A tryptophan on one of the target's helices was the most distinctive residue of this site, lying beside a largely hydrophobic pocket. The target was a sterol carrier protein from Roseobacteraceae, and the binder was an antibody Fv. All structures and binding outcomes here came from computation, and none was measured.

Target: MTKPTLEEMTAEMRKRVGEDSGFGHTVKFNFGDDGVIFIDAKNVPHVVSNEDNDAETIVNIKFGDFCKISDGSKDPTEAFMAGRMTIDGNVDAGWKLGSIIGPDRA

Starting design: VH: EVQLLESGGRLVQPGGSLTLSCAASGFTFSSYTMSWLRQAPGKGLEWVSGIFPNGDTTYYAASVKGRFTISRDNSKNTLYLQMNSLTADDTAVYYCAKLERIGFFLYSFDYWGQGTLVTVSS VL: DIQMTQSPSTLSASVGDRVNITCRASQSILNALAWYQQKPGKAPKFLMYKVSNLYTGVPSRFSGSGSGTEFTLTISSLQPDDFATYYCQHLEGPQLTFGQGTKVEIK

Modelled complex:
Amino acid sequence: MTKPTLEEMTAEMRKRVGEDSGFGHTVKFNFGDDGVIFIDAKNVPHVVSNEDNDAETIVNIKFGDFCKISDGSKDPTEAFMAGRMTIDGNVDAGWKLGSIIGPDRA
Amino acid sequence: EVQLLESGGRLVQPGGSLTLSCAASGFTFSSYTMSWLRQAPGKGLEWVSGIFPNGDTTYYAASVKGRFTISRDNSKNTLYLQMNSLTADDTAVYYCAKLERIGFFLYSFDYWGQGTLVTVSS
Amino acid sequence: DIQMTQSPSTLSASVGDRVNITCRASQSILNALAWYQQKPGKAPKFLMYKVSNLYTGVPSRFSGSGSGTEFTLTISSLQPDDFATYYCQHLEGPQLTFGQGTKVEIK
């Protein structure tokens, strides 16, 4: 499969986030017309869904770019510096996403 | 096998300029963010500058911003650092390093060159 | 803006000793911490990432612990190859900062 659906990516994110990361915040990836991935990592067990809830941190990015970041072909820091990704709300928590999205490296 | 080989370090006078090069092999150079780091004699490690894979986005430590320019030529697998307005505080061994992404916004330097010495002295 | 402070700056130890090196972050970095080893005249080598994950080829006598603001690198039984300077690094980009280093010397 060359490009995952929102549902497939959401399932992958649920797997990466796990039940208790210690993150302590809520975050929403906002893909605009393509929907959202909402993560409640403030409560245990953590919840990952496609419901468009309010979140402490909102990461705005196109779904296609998010998928490429997830597969390693694009860099999220480069996307941010280039303006293709923005972080609203609790920006410091946004930078700590590496703690909840699991390892990209074995 | 990943190899990074820095060159161009030499003695320069204060106010002078110098270009460093780093030849890369053993990996797909154009796919990785690259950095320069430095270590003054008897001192710790300091990150200097980074450049993303396509070469369009660059970023710098405050101590060198406006004086140093990082660039890359992906067709030659080569990283560059142009250093201008050098002062004694720039005396250091300069390392070329490969950035590896190990998480969302998490980065490490998994391979380093041997370094090249820049001495800024009258 | 995250500052990394190591302690001690230097320690003297003998082969076979257990060695602990501490790294403190100025604010919580959760698990975003790596360790490097550097021998005199050589480039740094990547040792460990995300607190406790050993990089390929690193001996199992090296271990890491901690979270939040305080982290420890432990060498369970010091070997001759381990006399070096150790640096911690905050892993979150784009700003990448190092601790000032801890030198492990032969007693």

Heavy and light chain residues carry the prefixes H: and L:, and target residues have none. Numbering runs sequentially along each chain, not by an antibody scheme.

At the start, CDR-H3 placed H:F105 against that tryptophan, W95, and H:F104 against I69, L97 and I101. CDR-H2 lay over M81, while the light chain met K96 and S99.

## Candidate 1

The substitutions were R to N at position H:101, I to W at H:102, F to I at H:104 and L to Q at L:30. The modelled interface deteriorated sharply, and no reliable pose emerged. H:R101 had hydrogen-bonded to the I69 backbone and H:F104 had lain in the pocket. Shortening either could have been costly, but the four effects could not be separated.

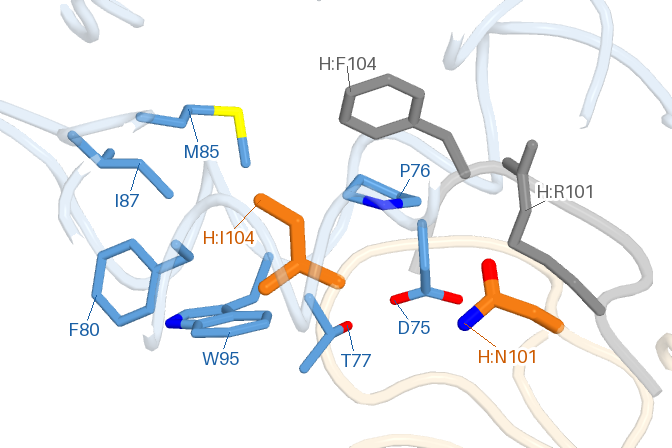
F to I at H:104 and R to N at H:101, overlaid on the earlier pose near P76, M85 and W95, with old side chains gray, new ones orange and target residues blue. These views use one predicted model apiece and draw its polar contacts as dashes; the text counts only contacts that most of the models share.

## Candidate 2

This candidate combined F to Y at position H:104, F to L at H:105, S to G at L:28 and P to I at L:94. It came out far behind in the prediction, without a dependable pose. Both phenylalanines had rested on P76 and M85, so adding a hydroxyl to one or shrinking the other may have disturbed nonpolar packing.

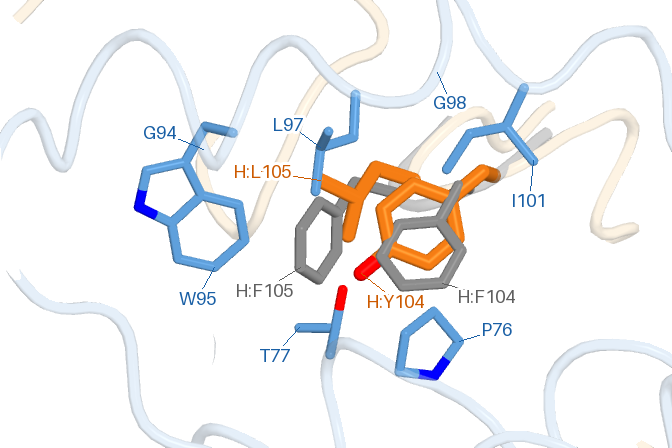
F to Y at H:104 and F to L at H:105, overlaid on the earlier pose near P76, W95 and L97.

## Candidate 3

K to F at position L:50 left the prediction about level. The lysine had only grazed G98, whereas the ring lay against G102 and P103. H:I102 gained a backbone hydrogen bond with D104, but several heavy chain contacts with R105 vanished, including a salt bridge. Gains and losses perhaps cancelled, and the starting design remained the running best.

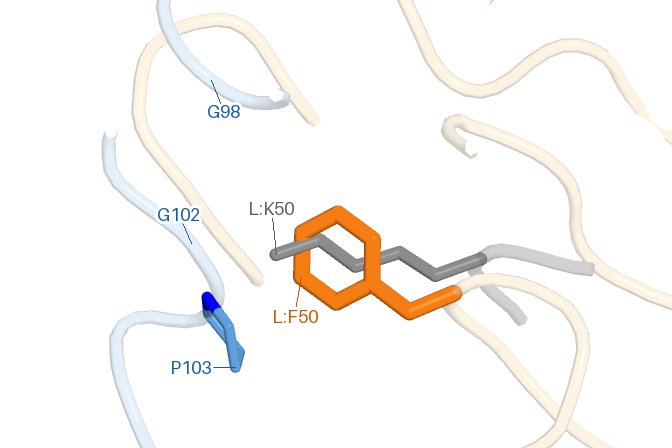
K to F at L:50, with G98, G102 and P103.

## Candidate 4

F to W at position H:104 improved the modelled interface. The larger ring system kept the phenylalanine's packing and its backbone hydrogen bond with G98, and also reached F29 and F66. The pocket apparently had unfilled room beside these aromatic residues. L:K50 also gained a hydrogen bond to the G98 backbone, and this candidate became the running best.

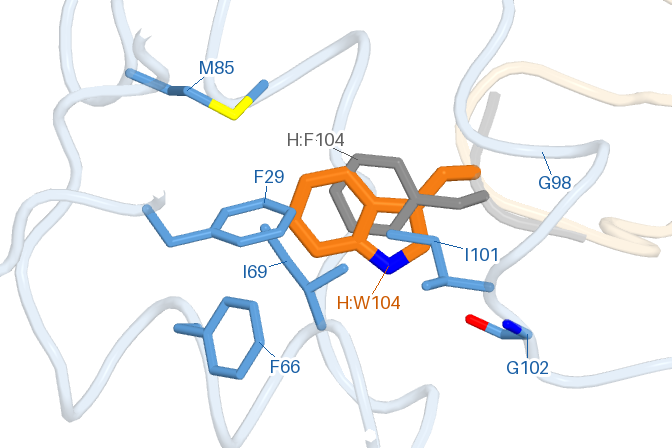
F to W at H:104, with F29, F66, I69 and I101.

## Candidate 5

T to W at position H:57 was expected to hurt greatly. The threonine had touched M81, and with tryptophan the complex could not be placed with confidence. The contacts offered no clear reason.

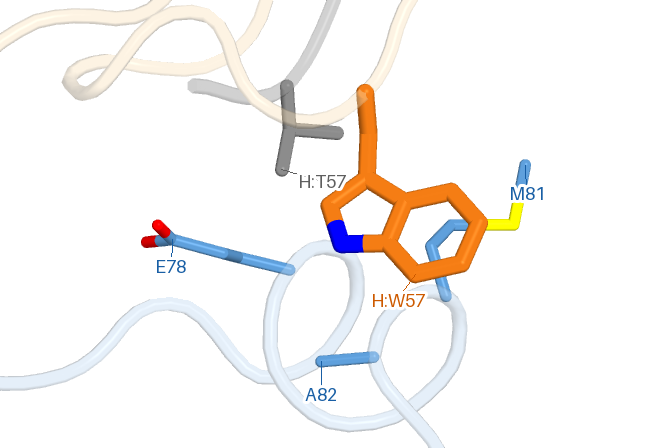
T to W at H:57, with E78, M81 and A82.

## Candidate 6

P to G at position H:53, R to K at H:101, F to D at H:105 and E to D at L:92 together were far inferior by the score. The pose became uncertain. The likeliest cause was a charged aspartate replacing the ring that had lain against M85, I87 and W95, although H:R101 had also been bonding to the I69 and K74 backbones.

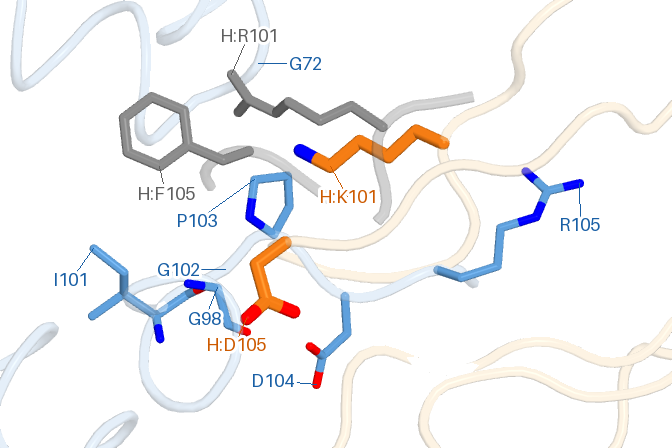
F to D at H:105 and R to K at H:101, overlaid on the earlier pose with G98, I101 and D104.

## Candidate 7

With F to W at position H:52, E to D at H:100, L to F at H:106 and P to V at L:94, the modelled interface deteriorated severely. No trustworthy pose remained. H:F52 had fitted against D75, T77, E78 and M81, and H:L106 against G98, so extra bulk at either may have caused crowding.

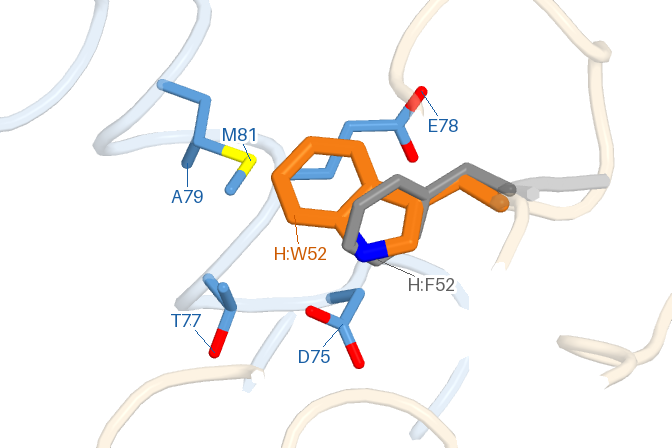
F to W at H:52, overlaid on the earlier pose near D75, T77, E78 and M81.

## Candidate 8

T to W at position H:57, K to F at L:50 and P to L at L:94 came out ahead in the prediction. H:W57 kept the contact with M81, and L:L94 touched T77 where proline had touched W95. L:F50 traded a hydrogen bond to G98 for packing along S99, G102 and P103, a glycine and proline surface that plausibly suited a flat ring. Elsewhere, H:I102 gained a backbone bond with D104, while H:F52 lost contact with D75 and T77.

All three substitutions entered the running best. Since H:W57 alone had fared badly and L:F50 had earlier been neutral, the gain seemed to depend on context.

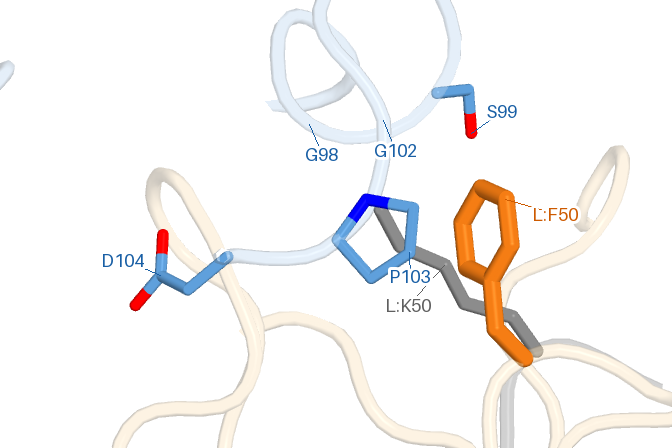
K to F at L:50, with S99, G102 and P103.

## Candidate 9

I to T at position H:102, G to S at H:103 and N to L at L:31 were expected to hurt considerably. Yet H:T102 kept the backbone bond with D104, and H:S103 formed hydrogen bonds to the G98 and G102 backbones, which glycine had not. Leucine at L:31 only brushed S99, as asparagine had, and L:E92 lost contact with W95. These changes hardly explained so large a drop.

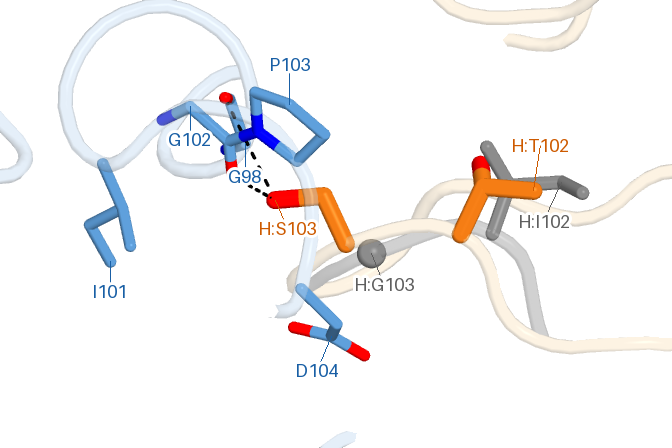
G to S at H:103 and I to T at H:102, with G98, G102 and D104.

## Candidate 10

E to R at position H:100, I to T at H:102, G to S at H:103 and L to S at L:91 proved superior by the score. H:S103 again bonded to G98 and G102, a natural role for a small hydroxyl beside exposed backbone. L:N31, retained this time, gained a hydrogen bond from its backbone to S99. Neither H:100 nor L:91 touched the target steadily, before or after.

All four were carried into the running best. The contrast with candidate 9 could have reflected keeping L:N31, indirect effects of H:R100 and L:S91, or both.

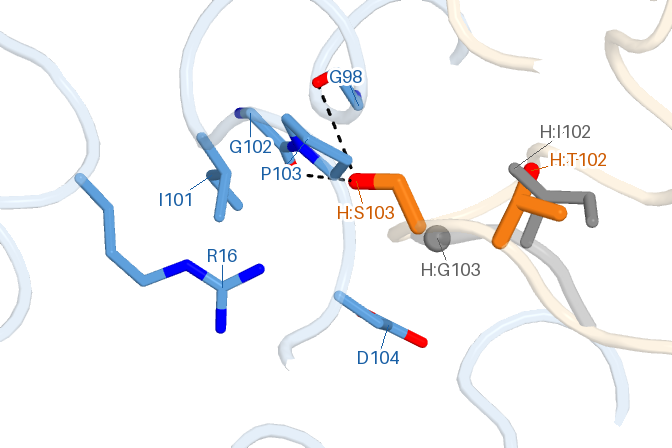
G to S at H:103 and I to T at H:102, with G98, G102, P103 and D104.

## Candidate 11

The substitutions were F to Y at position H:52, R to K at H:101, F to V at H:105 and Y to R at the framework position L:49. They fell far behind in the prediction and gave no convincing pose. Valine probably could not span P76, I87 and W95 as the ring had. The salt bridge from H:R101 to D104 and the packing of L:Y49 on P103 were also at stake.

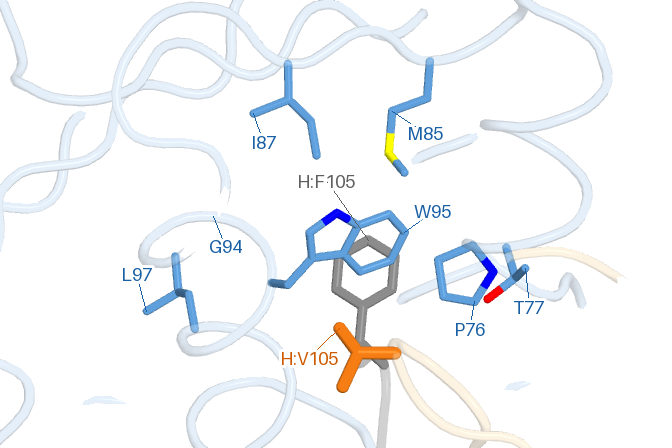
F to V at H:105, with P76, M85, I87 and W95.

## Candidate 12

E to Q at position L:92 left the modelled interface essentially unchanged, and the running best stood. Glutamine kept the contact with W95 but lost the salt bridge to K96. That charge pair seemed to contribute little, as is common where water competes.

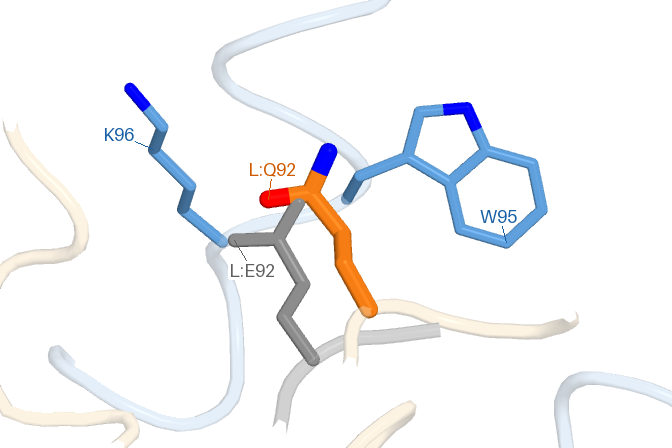
E to Q at L:92, with W95 and K96.

## Candidate 13

F to L at position H:105, on its own, was far inferior by the score, with no settled pose. Phenylalanine had contacted P76, T77, M85, I87 and W95. Leucine is also hydrophobic, so the ring's size and shape probably mattered. This substitution might have been enough to account for candidate 2.

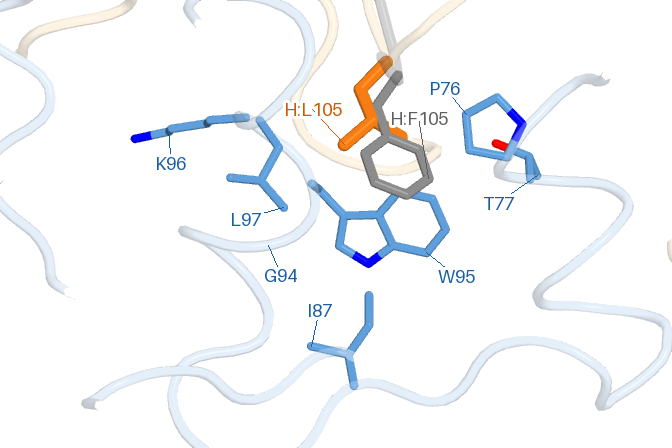
F to L at H:105, with P76, I87 and W95.

## Candidate 14

After W to N at position H:104, the modelled interface deteriorated drastically and the binder's placement was uncertain. Tryptophan had filled the space among F29, F66, I69, L97 and I101. A short amide would presumably have left a cavity and found few polar partners there.

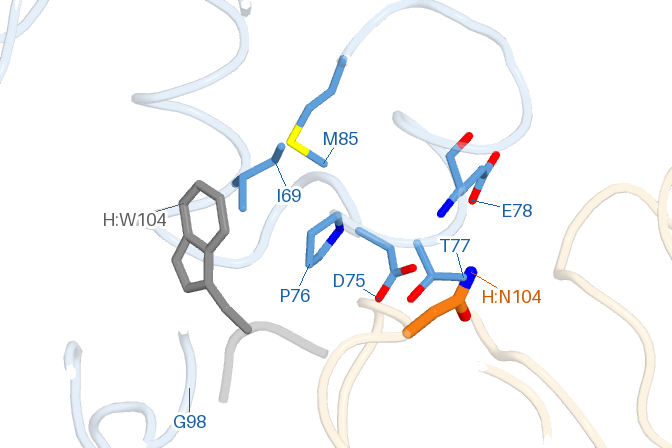
W to N at H:104, overlaid on the earlier pose near I69, P76 and M85.

## Candidate 15

W to T at position H:57, S to G at H:103 and F to K at L:50 restored three starting residues and came out far behind in the prediction. Threonine still touched M81, but glycine lost the serine's hydrogen bonds, and lysine merely skimmed G98. The bonds from H:T102 to D104 and from L:N31 to S99 also disappeared. This suggested that the contacts along G98 to D104 supported one another, though no single reversal was isolated.

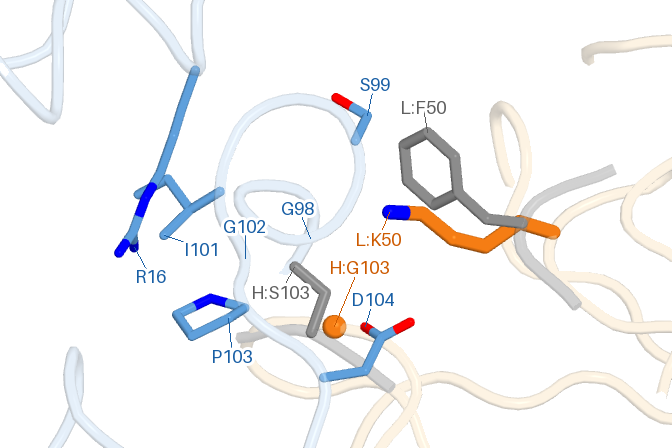
S to G at H:103 and F to K at L:50, with G98, S99, G102 and P103.

## Candidate 16

Y to Q at position H:107 was expected to hurt badly, and it yielded no credible pose. Tyrosine had both packed against and hydrogen-bonded to D75 and T77. Glutamine can form hydrogen bonds too, but it probably lacked the reach and rigid surface to do both jobs.

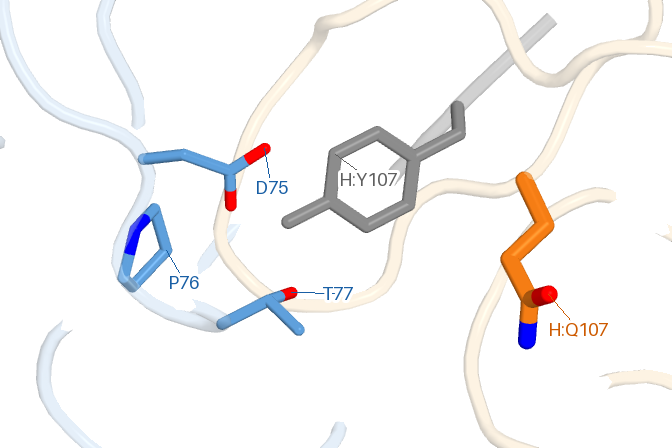
Y to Q at H:107, with D75, P76 and T77.

## Candidate 17

F to Y at position H:52 was greatly inferior by the score, leaving the pose unresolved. Phenylalanine had lain against E78 and M81, and only a hydroxyl was added. A tight fit would agree with this and with the tryptophan in candidate 7, although no clash was demonstrated.

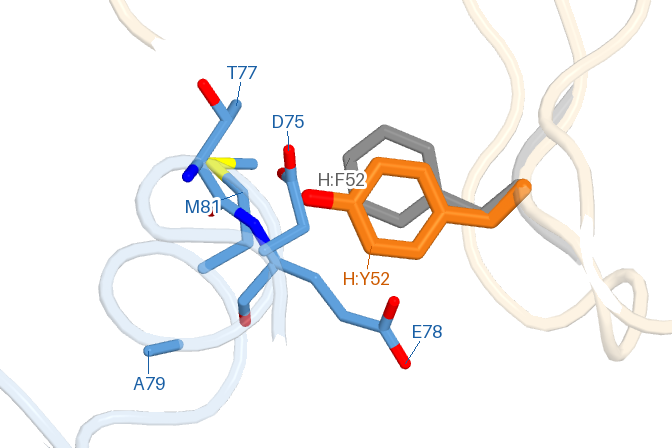
F to Y at H:52, overlaid on the earlier pose near T77, E78 and M81.

## What the predictions favored

The best design overall was candidate 10, which included the substitutions from candidates 4 and 8. It came out far ahead of the start in the prediction, with a confidently modelled interface.

Final design: VH: EVQLLESGGRLVQPGGSLTLSCAASGFTFSSYTMSWLRQAPGKGLEWVSGIFPNGDWTYYAASVKGRFTISRDNSKNTLYLQMNSLTADDTAVYYCAKLRRTSWFLYSFDYWGQGTLVTVSS VL: DIQMTQSPSTLSASVGDRVNITCRASQSILNALAWYQQKPGKAPKFLMYFVSNLYTGVPSRFSGSGSGTEFTLTISSLQPDDFATYYCQHSEGLQLTFGQGTKVEIK

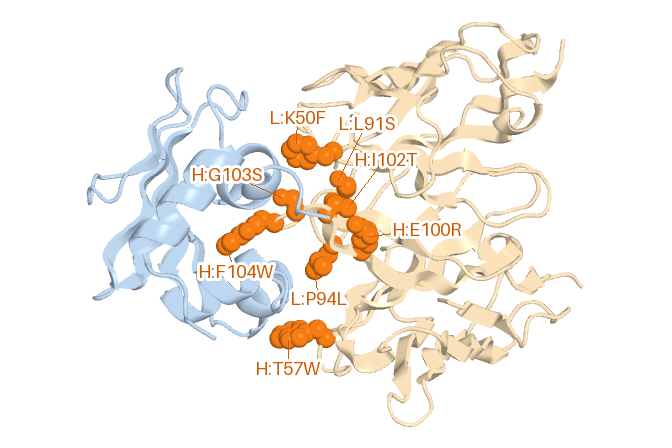
The whole final complex, with the target pale blue, the binder pale orange and side chains that differ from the start as orange spheres.

The predictions favored three aromatic residues in CDR-H3: tryptophan at H:104 reaching F29 and F66, phenylalanine at H:105 beside W95, and tyrosine at H:107 bonding to D75 and T77. They also favored phenylalanine at H:52 against E78 and M81.

Around this core, the favored combination placed a small hydroxyl at H:103 and a ring at L:50 along G98 to P103. It retained H:R101 and L:N31, though neither was tested alone, and the charge at L:92 appeared dispensable. The substitutions to avoid, by these predictions, were smaller or polar side chains in the hydrophobic pocket, loss of the ring at H:107, and additions to the ring at H:52.